# An antibody Fv against a bacterial nuclease

The binder covers a patch of a bacterial nuclease made up of a short helix, parts of nearby strands and loops rich in lysine. Everything I say about structures and binding comes from computational prediction, and none of it has been measured in a lab.

Target: MKKIVLTLLSLLILGTSAAQAETVVFNPNSKIYHKLSCHSAQICKVCIKIDKQEAIKRGGRPCKKCGG

Starting Fv: VH: QVQLQESGPGLVKPSETLSLTCTVSGGSINSRNVGWGWIRQPPGKGLEWIGSIYYEERTLYNPSLKSRVTISVDTSKNQFSLKMNSMTAADTAVYYCAREDAIYDSEDDDLNFESFQYWGQGTLVTVSS VL: QSALTQPPSVSGAPGQRVAISCTGSSANIGAGNDVHWYQQLPRTAPKLLIYGNKKRPSGVPDRFSGSQSGTSASLVITGLQPEDEADYFCQSWDSSSRTDVFGTGTKVTVL

This is the structural model for those sequences.
Amino acid sequence: MKKIVLTLLSLLILGTSAAQAETVVFNPNSKIYHKLSCHSAQICKVCIKIDKQEAIKRGGRPCKKCGG
Amino acid sequence: QVQLQESGPGLVKPSETLSLTCTVSGGSINSRNVGWGWIRQPPGKGLEWIGSIYYEERTLYNPSLKSRVTISVDTSKNQFSLKMNSMTAADTAVYYCAREDAIYDSEDDDLNFESFQYWGQGTLVTVSS
Amino acid sequence: QSALTQPPSVSGAPGQRVAISCTGSSANIGAGNDVHWYQQLPRTAPKLLIYGNKKRPSGVPDRFSGSQSGTSASLVITGLQPEDEADYFCQSWDSSSRTDVFGTGTKVTVL
Repeated sequence: MKKIVLTLLSLLILGTSAAQAETVVFNPNSKIYHKLSCHSAQICKVCIKIDKQEAIKRGGRPCKKCGG
Repeated sequence: QVQLQESGPGLVKPSETLSLTCTVSGGSINSRNVGWGWIRQPPGKGLEWIGSIYYEERTLYNPSLKSRVTISVDTSKNQFSLKMNSMTAADTAVYYCAREDAIYDSEDDDLNFESFQYWGQGTLVTVSS
Repeated sequence: QSALTQPPSVSGAPGQRVAISCTGSSANIGAGNDVHWYQQLPRTAPKLLIYGNKKRPSGVPDRFSGSQSGTSASLVITGLQPEDEADYFCQSWDSSSRTDVFGTGTKVTVL
């Protein structure tokens, strides 16, 4: 009985999709984050590449045009 | 309304360090909507961007000067500064401080830093032995 | 490329039209980075004349206009006046070198 419970817990952990780390282009001045492919990201001189969850933690909002 | 004024020595010996300060009046230096730049112009020649400082003290430097340039901000004095090591005769120029303005883009809700709207009057720095 | 290329000089009579070219590359103007223009009167600081390719700051007359196409930009002055005699510089961000680059400068002479 204890082995079956441990196996089910392992399957549940493996069966949950971890949020995939996603790199975004973040403007620390505006707090807007863009997809890497966004044209606005390509021309943004003050932007930095960071993890999307870190951008959100820093008060980031998605670009209205590309969806972030 | 916004005014910028450069201050510092007009004469620097070769190999010494240049230290200039830009005092900002009529507006706060600590704003996400602006950047603060240093630009120089050798006598009779064109403009060369040295570097800029932005919100949270993030800096961008001209790669040709990066190894000997430091730009910093003092928000309590409403000032930003240029330090340039290892000066040579080729560094003789008028040095300008300038405010770089951002333009709001309503399509993506973003700020785009574009151009230098306000300039100091400039200060001549001569490098001579 | 560490500078945008401009003609060294252009001239025109009062009332005429002059144009100043600014030639860049795929790393700056051609990357979609906007072009800005500055007027510099003798022994003065540069003054912003055009930003965002074609926008005029408050107080700049509408006889100054800018345009951009491909890897190049142009500043046009119509109705040329004696006070337009100055040096003119273009500027754009270079995405490859991560540098603000200025043009080589153009002296406008009013005949």

Binder residues carry H: or L: for the heavy or light chain, and numbering runs sequentially along each chain rather than following an antibody scheme. Unprefixed residues belong to the target, so H39 is a target histidine. Each design is built on, and compared with, the best so far, which I call the working design.

## The heavy-chain loops

The first design combines H:Y55->W, H:D108->T and H:D110->H. H:Y55 only grazes P28 and N29. In CDR-H3, H:D108 rests against H34 and C63 and hydrogen bonds to S40, while H:D110 touches I32 and hydrogen bonds to N27, S30 and H34. Carrying these substitutions, the binder is predicted to bind about as well as before, so the start remains the working design.

The tryptophan stays marginal, the threonine bonds to S40 through its backbone, and the histidine lies against S40, I43 and C44. Salt bridges to K64 and K65 disappear, so new packing may roughly offset lost polar contacts.

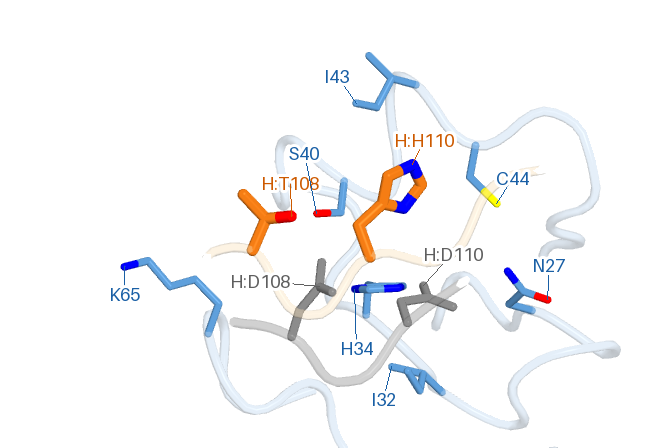
H:D110->H and H:D108->T near N27, H34, S40 and I43, with old side chains gray, new ones orange and target residues blue. Dashes in these pictures mark polar contacts in a single prediction; some don't hold up in repeat predictions, and the text doesn't count them.

Next come H:E100->W and H:D110->S, replacing a CDR-H3 salt bridge to K45 and the aspartate that bonds to N27, S30 and H34. The way I see it, the pair is a large loss for predicted binding, and it is dropped. The binder cannot be placed reliably, so there are no new contacts to read. Removing two acids facing a basic surface could be responsible, as could the tryptophan's bulk.

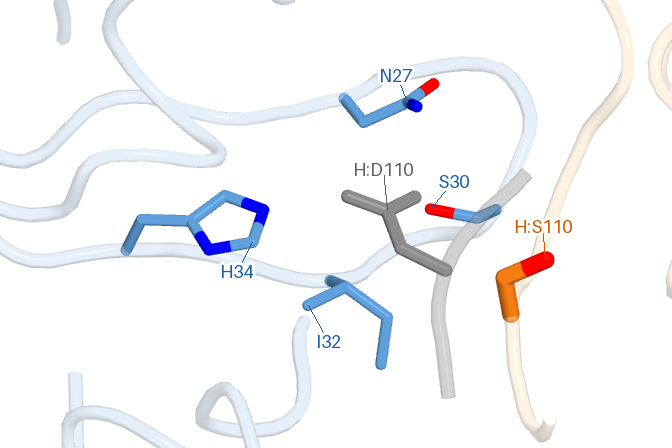
H:D110->S near N27, S30, I32 and H34, with the variant superimposed on the earlier design's pose.

## The helix from H39 to I43

L:N33->L changes a CDR-L1 asparagine that just brushes I43. Against the working design, it likely wins on modelled binding, and it is carried forward. The leucine now packs against I43, although H:D108 loses touch with C63. An exposed isoleucine offers no side-chain hydrogen bonds, so a hydrocarbon partner probably suits it better than an amide.

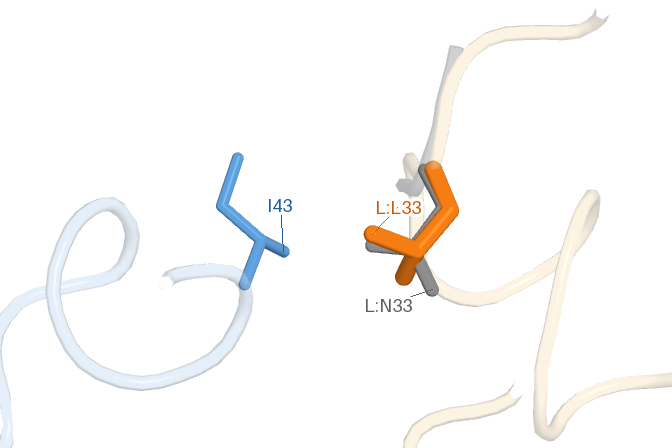
L:N33->L beside I43.

H:D108->W replaces an aspartate that now bonds to S40 and leans on K65. The computed result is essentially unaltered binding, and the aspartate stays. The indole lies against H39 and I43 and the backbone bonds to S40, but H:E107 loses its salt bridge to K65. I read that as a roughly even trade.

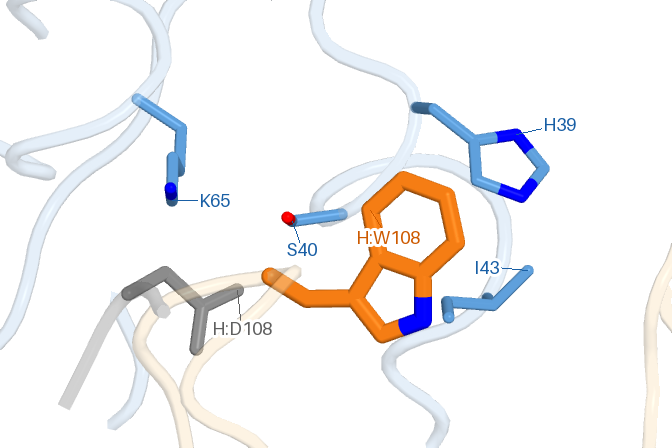
H:D108->W near H39, S40, I43 and K65, with the old binder superimposed on the new pose.

L:A31->Y enlarges a CDR-L1 residue that hardly reaches H39 and I43. It leaves the predicted hold on the target about as it was and is not kept. The tyrosine meets Q42, but resting a ring on a flexible polar side chain may be worth little.

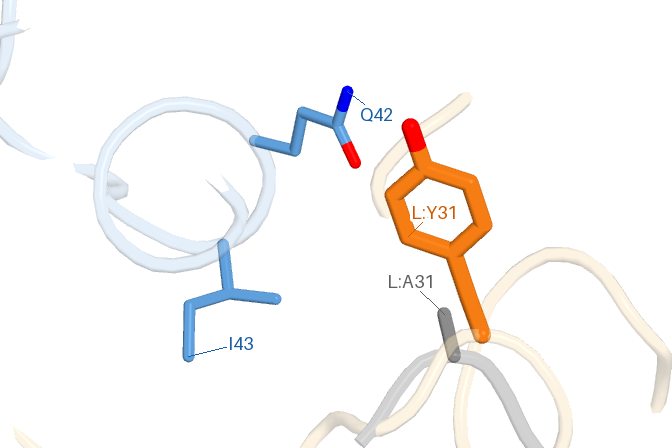
L:A31->Y beside Q42 and I43.

## The two CDR3 loops

H:S106->E, H:L111->I and L:S95->R arrive together. The serines skim K64 and Q42 respectively, while H:L111 sits against N29 and S30 and bonds to N27 through its backbone. Carrying all three, the Fv is expected to be a stronger binder, and it becomes the working design.

L:R95 hydrogen bonds to both the side chain and backbone of Q42. H:I111 keeps the leucine's contacts, H:E106 only grazes K65, and H:E107 loses its bridge to that lysine. The arginine's longer reach is a plausible explanation, but its effect is not isolated.

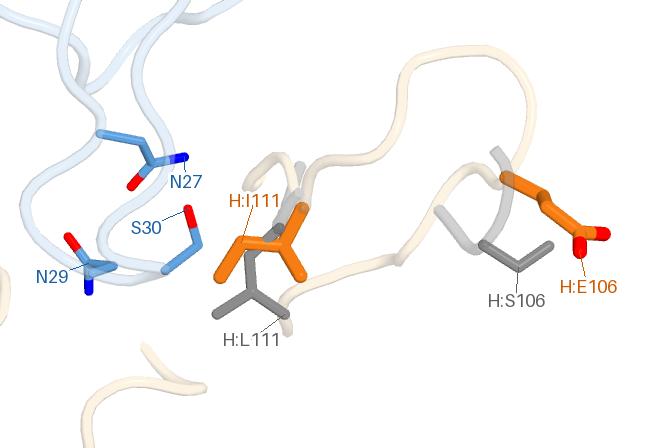
H:L111->I and H:S106->E, shown with N27, N29 and S30.

Another design combines H:D109->E, L:W93->D and L:R98->Q. H:D109 pairs with R61 and contacts K64, L:W93 lies against K45, and L:R98 bonds to the K45 backbone. As I read the prediction, this is a large loss for binding, and none of the three is kept.

Yet H:E109 bridges to both R61 and K64, L:D93 bridges to K45, and L:Q98 bonds to the backbones of K45 and C47. Even allowing for a lost bond from L:R95 to Q42, the contacts do not explain the drop. Perhaps another acid beside K45 costs too much to strip of water and cannot replace an aromatic face.

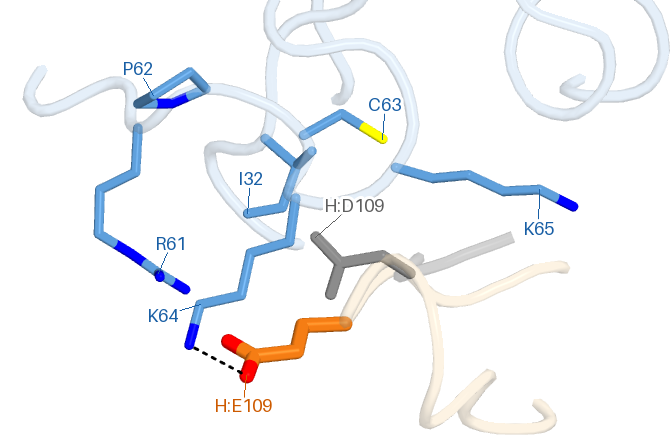
H:D109->E near I32 and the stretch from R61 to K65.

H:I111->D puts a charge where isoleucine contacts N29 and S30. Against the working design, it likely loses on computed binding, so isoleucine stays. The backbone bond to N27 and the S30 contact survive, but the N29 contact goes, as does the bridge from H:D109 to R61. This position seems to prefer an aliphatic side chain, possibly because the loop is already crowded with acids.

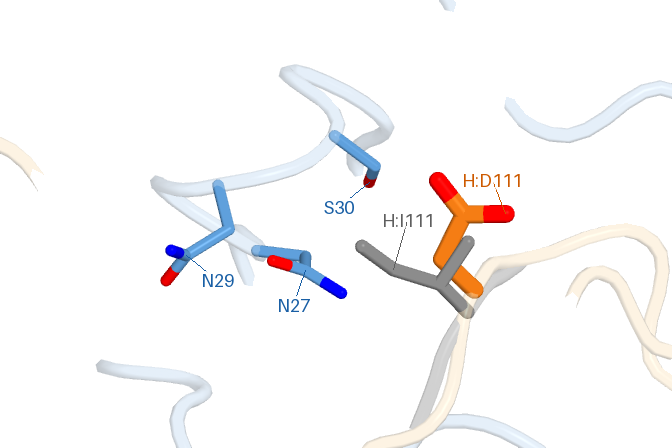
H:I111->D beside N27, N29 and S30.

## Around K45

L:D100->Q neutralizes a CDR-L3 residue that forms a salt bridge with K45. Computed for this substitution: much weaker binding, so it is discarded. The glutamine scarcely reaches the lysine, and a regained bond from H:D108 to S40 does not compensate. Since this is a lone substitution, it is good evidence that the charge pair matters.

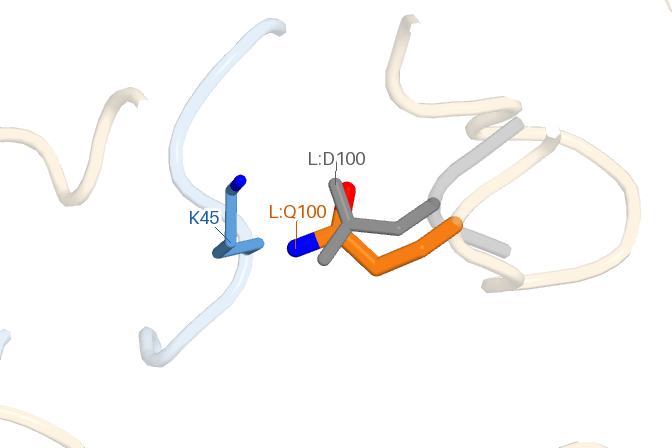
L:D100->Q beside K45.

H:L60->M alters a CDR-H2 leucine resting against K45. It leaves the modelled grip about where it was, and leucine is retained. Methionine touches both K45 and V46, while L:R95 loses a bond to Q42. Either hydrophobic side chain appears adequate.

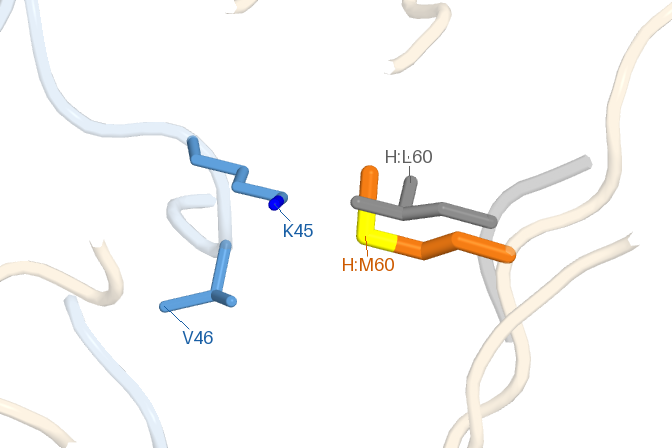
H:L60->M beside K45 and V46.

H:E100->A and L:S97->L remove the heavy chain's salt bridge to K45 and change a CDR-L3 serine with no consistent target contact. Carrying both, the Fv is predicted to be a stronger binder, and it becomes the working design.

Neither new residue makes a lasting contact with the target. Elsewhere, H:R32 settles against K31, H:E56 loses a bridge to K31, and L:R95 loses its bond to the Q42 backbone. These shifts do not explain the gain, though the result suggests K45 can spare this acid while L:D100 remains.

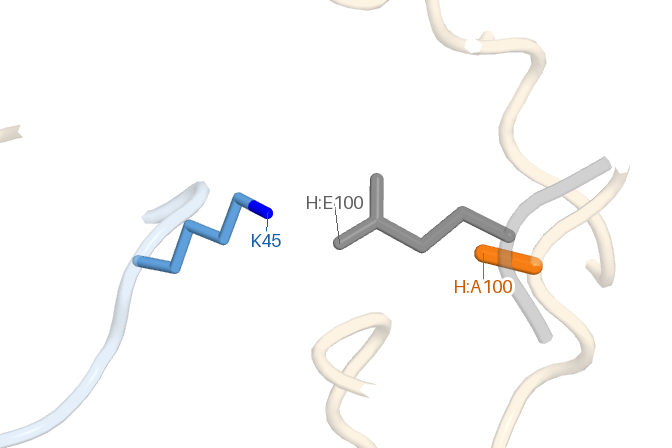
H:E100->A beside K45.

## CDR-H3 facing S40, and CDR-H1

H:D108->L replaces an aspartate that now touches S40 and bonds to it through both backbone and side chain. To my eye, the prediction shows a large loss for binding, and the substitution is dropped. Leucine keeps the backbone bond and nestles against S40, I43 and C44. However, H:D109 loses its R61 bridge and K64 packing, and L:R98 lets go of the K45 backbone. Despite some new polar contacts elsewhere, the added packing may pull the loop away from more useful partners.

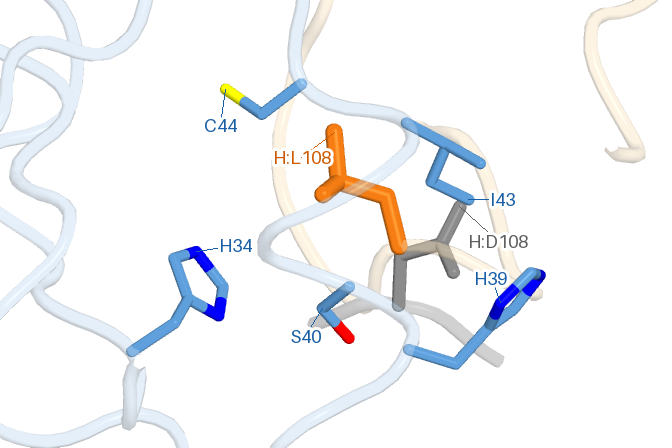
H:D108->L near H34, H39, S40, I43 and C44.

H:V34->P is paired with H:D108->W, changing a CDR-H1 valine that brushes N29 and the same S40-bound aspartate. Against the working design, the pair likely loses heavily on predicted binding and is not kept. Proline has no stable target contact, tryptophan touches only S40, and H:E56 loses its bridge to target R58. Tryptophan alone was neutral, so I suspect the proline distorts its loop, but the working design has also changed since that comparison.

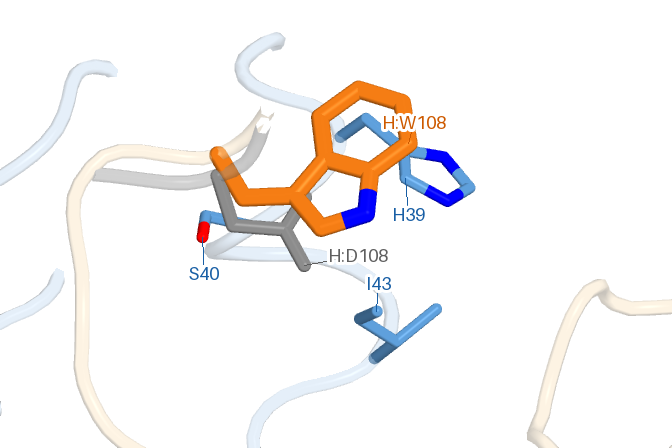
H:D108->W beside H39, S40 and I43.

H:R32->S, H:V34->S and H:D108->F change those two positions plus a CDR-H1 arginine that hydrogen bonds to N29 and lies against both N29 and the like-charged K31. The computed outcome is much weaker binding, and the working design stands. H:S32 keeps only a backbone bond to N29, and H:S34 makes no persistent contact. Phenylalanine covers H39, S40 and I43 and keeps the backbone bond to S40. Losing the arginine's contacts may outweigh any relief of repulsion, though the three effects cannot be separated.

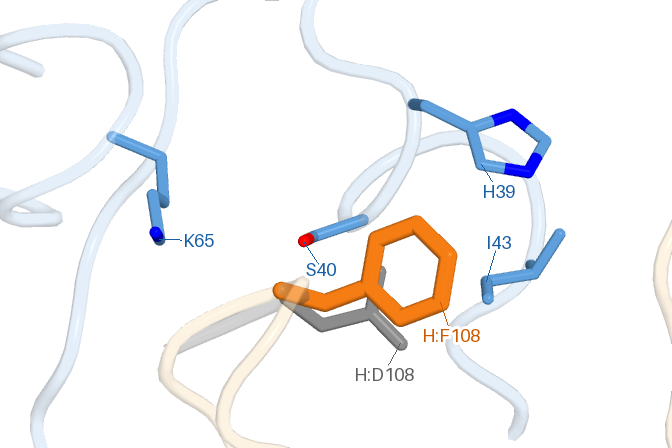
H:D108->F near H39, S40, I43 and K65.

H:D108->E lengthens the S40-bound acid by one methylene. It leaves the predicted hold on the target tighter and is carried forward. Glutamate hydrogen bonds to H39 and S40, including the S40 backbone, and packs against both and I43. The backbone of L:A31 also gains a bond to H39. The extra length probably provides packing on the helix while retaining a carboxylate for hydrogen bonding, a combination that threonine, leucine and the aromatics lack.

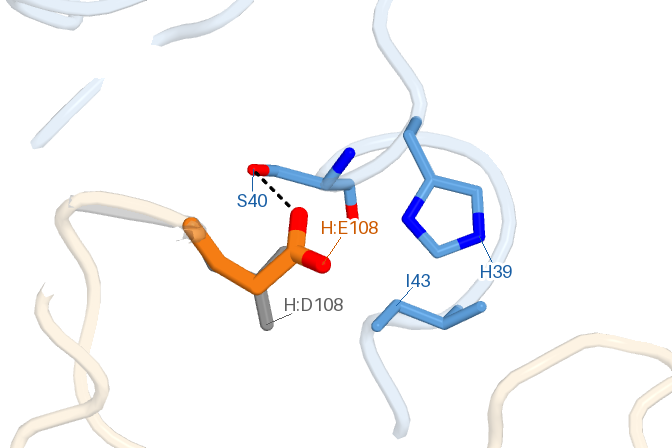
H:D108->E beside H39, S40 and I43.

## The whole interface

The best design carries H:E100->A, H:S106->E, H:D108->E, H:L111->I, L:N33->L, L:S95->R and L:S97->L. It is predicted to bind far better than the start, with a confidently modelled interface.

Final Fv: VH: QVQLQESGPGLVKPSETLSLTCTVSGGSINSRNVGWGWIRQPPGKGLEWIGSIYYEERTLYNPSLKSRVTISVDTSKNQFSLKMNSMTAADTAVYYCARADAIYDEEEDDINFESFQYWGQGTLVTVSS VL: QSALTQPPSVSGAPGQRVAISCTGSSANIGAGLDVHWYQQLPRTAPKLLIYGNKKRPSGVPDRFSGSQSGTSASLVITGLQPEDEADYFCQSWDRSLRTDVFGTGTKVTVL

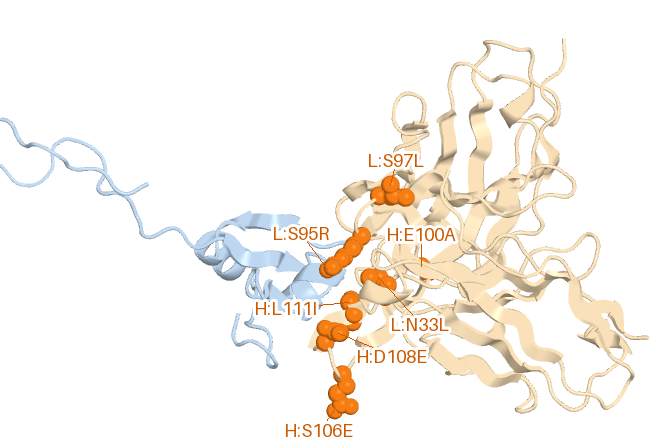
The final complex, with the target pale blue, the binder pale orange and side chains that differ from the start as orange spheres.

The predictions favor an acidic CDR-H3 with specific partners: glutamate at H:108 for H39 and S40, H:D109 for R61, and H:D110 for N27, S30 and H34. They favor aliphatic side chains at H:111, against N29 and S30, and at L:33, against I43. K45 is best served by the charge of L:D100, with L:W93 and H:L60 alongside and L:R98 on its backbone, while alanine suffices at H:100. H:R32, H:Y54, H:R58 and H:F113 cover the N29 and V46 region, and H:E56 pairs with target R58.

They argue against neutralizing L:D100, putting aspartate at H:111 or putting leucine at H:108. More tentatively, because the substitutions came in groups, they discourage disturbing H:R32, H:V34 or the L:W93 and L:R98 pair. Extra bulk or extra salt bridges alone do not reliably improve predicted binding here, so the favored approach is to add packing while preserving the polar contacts around it.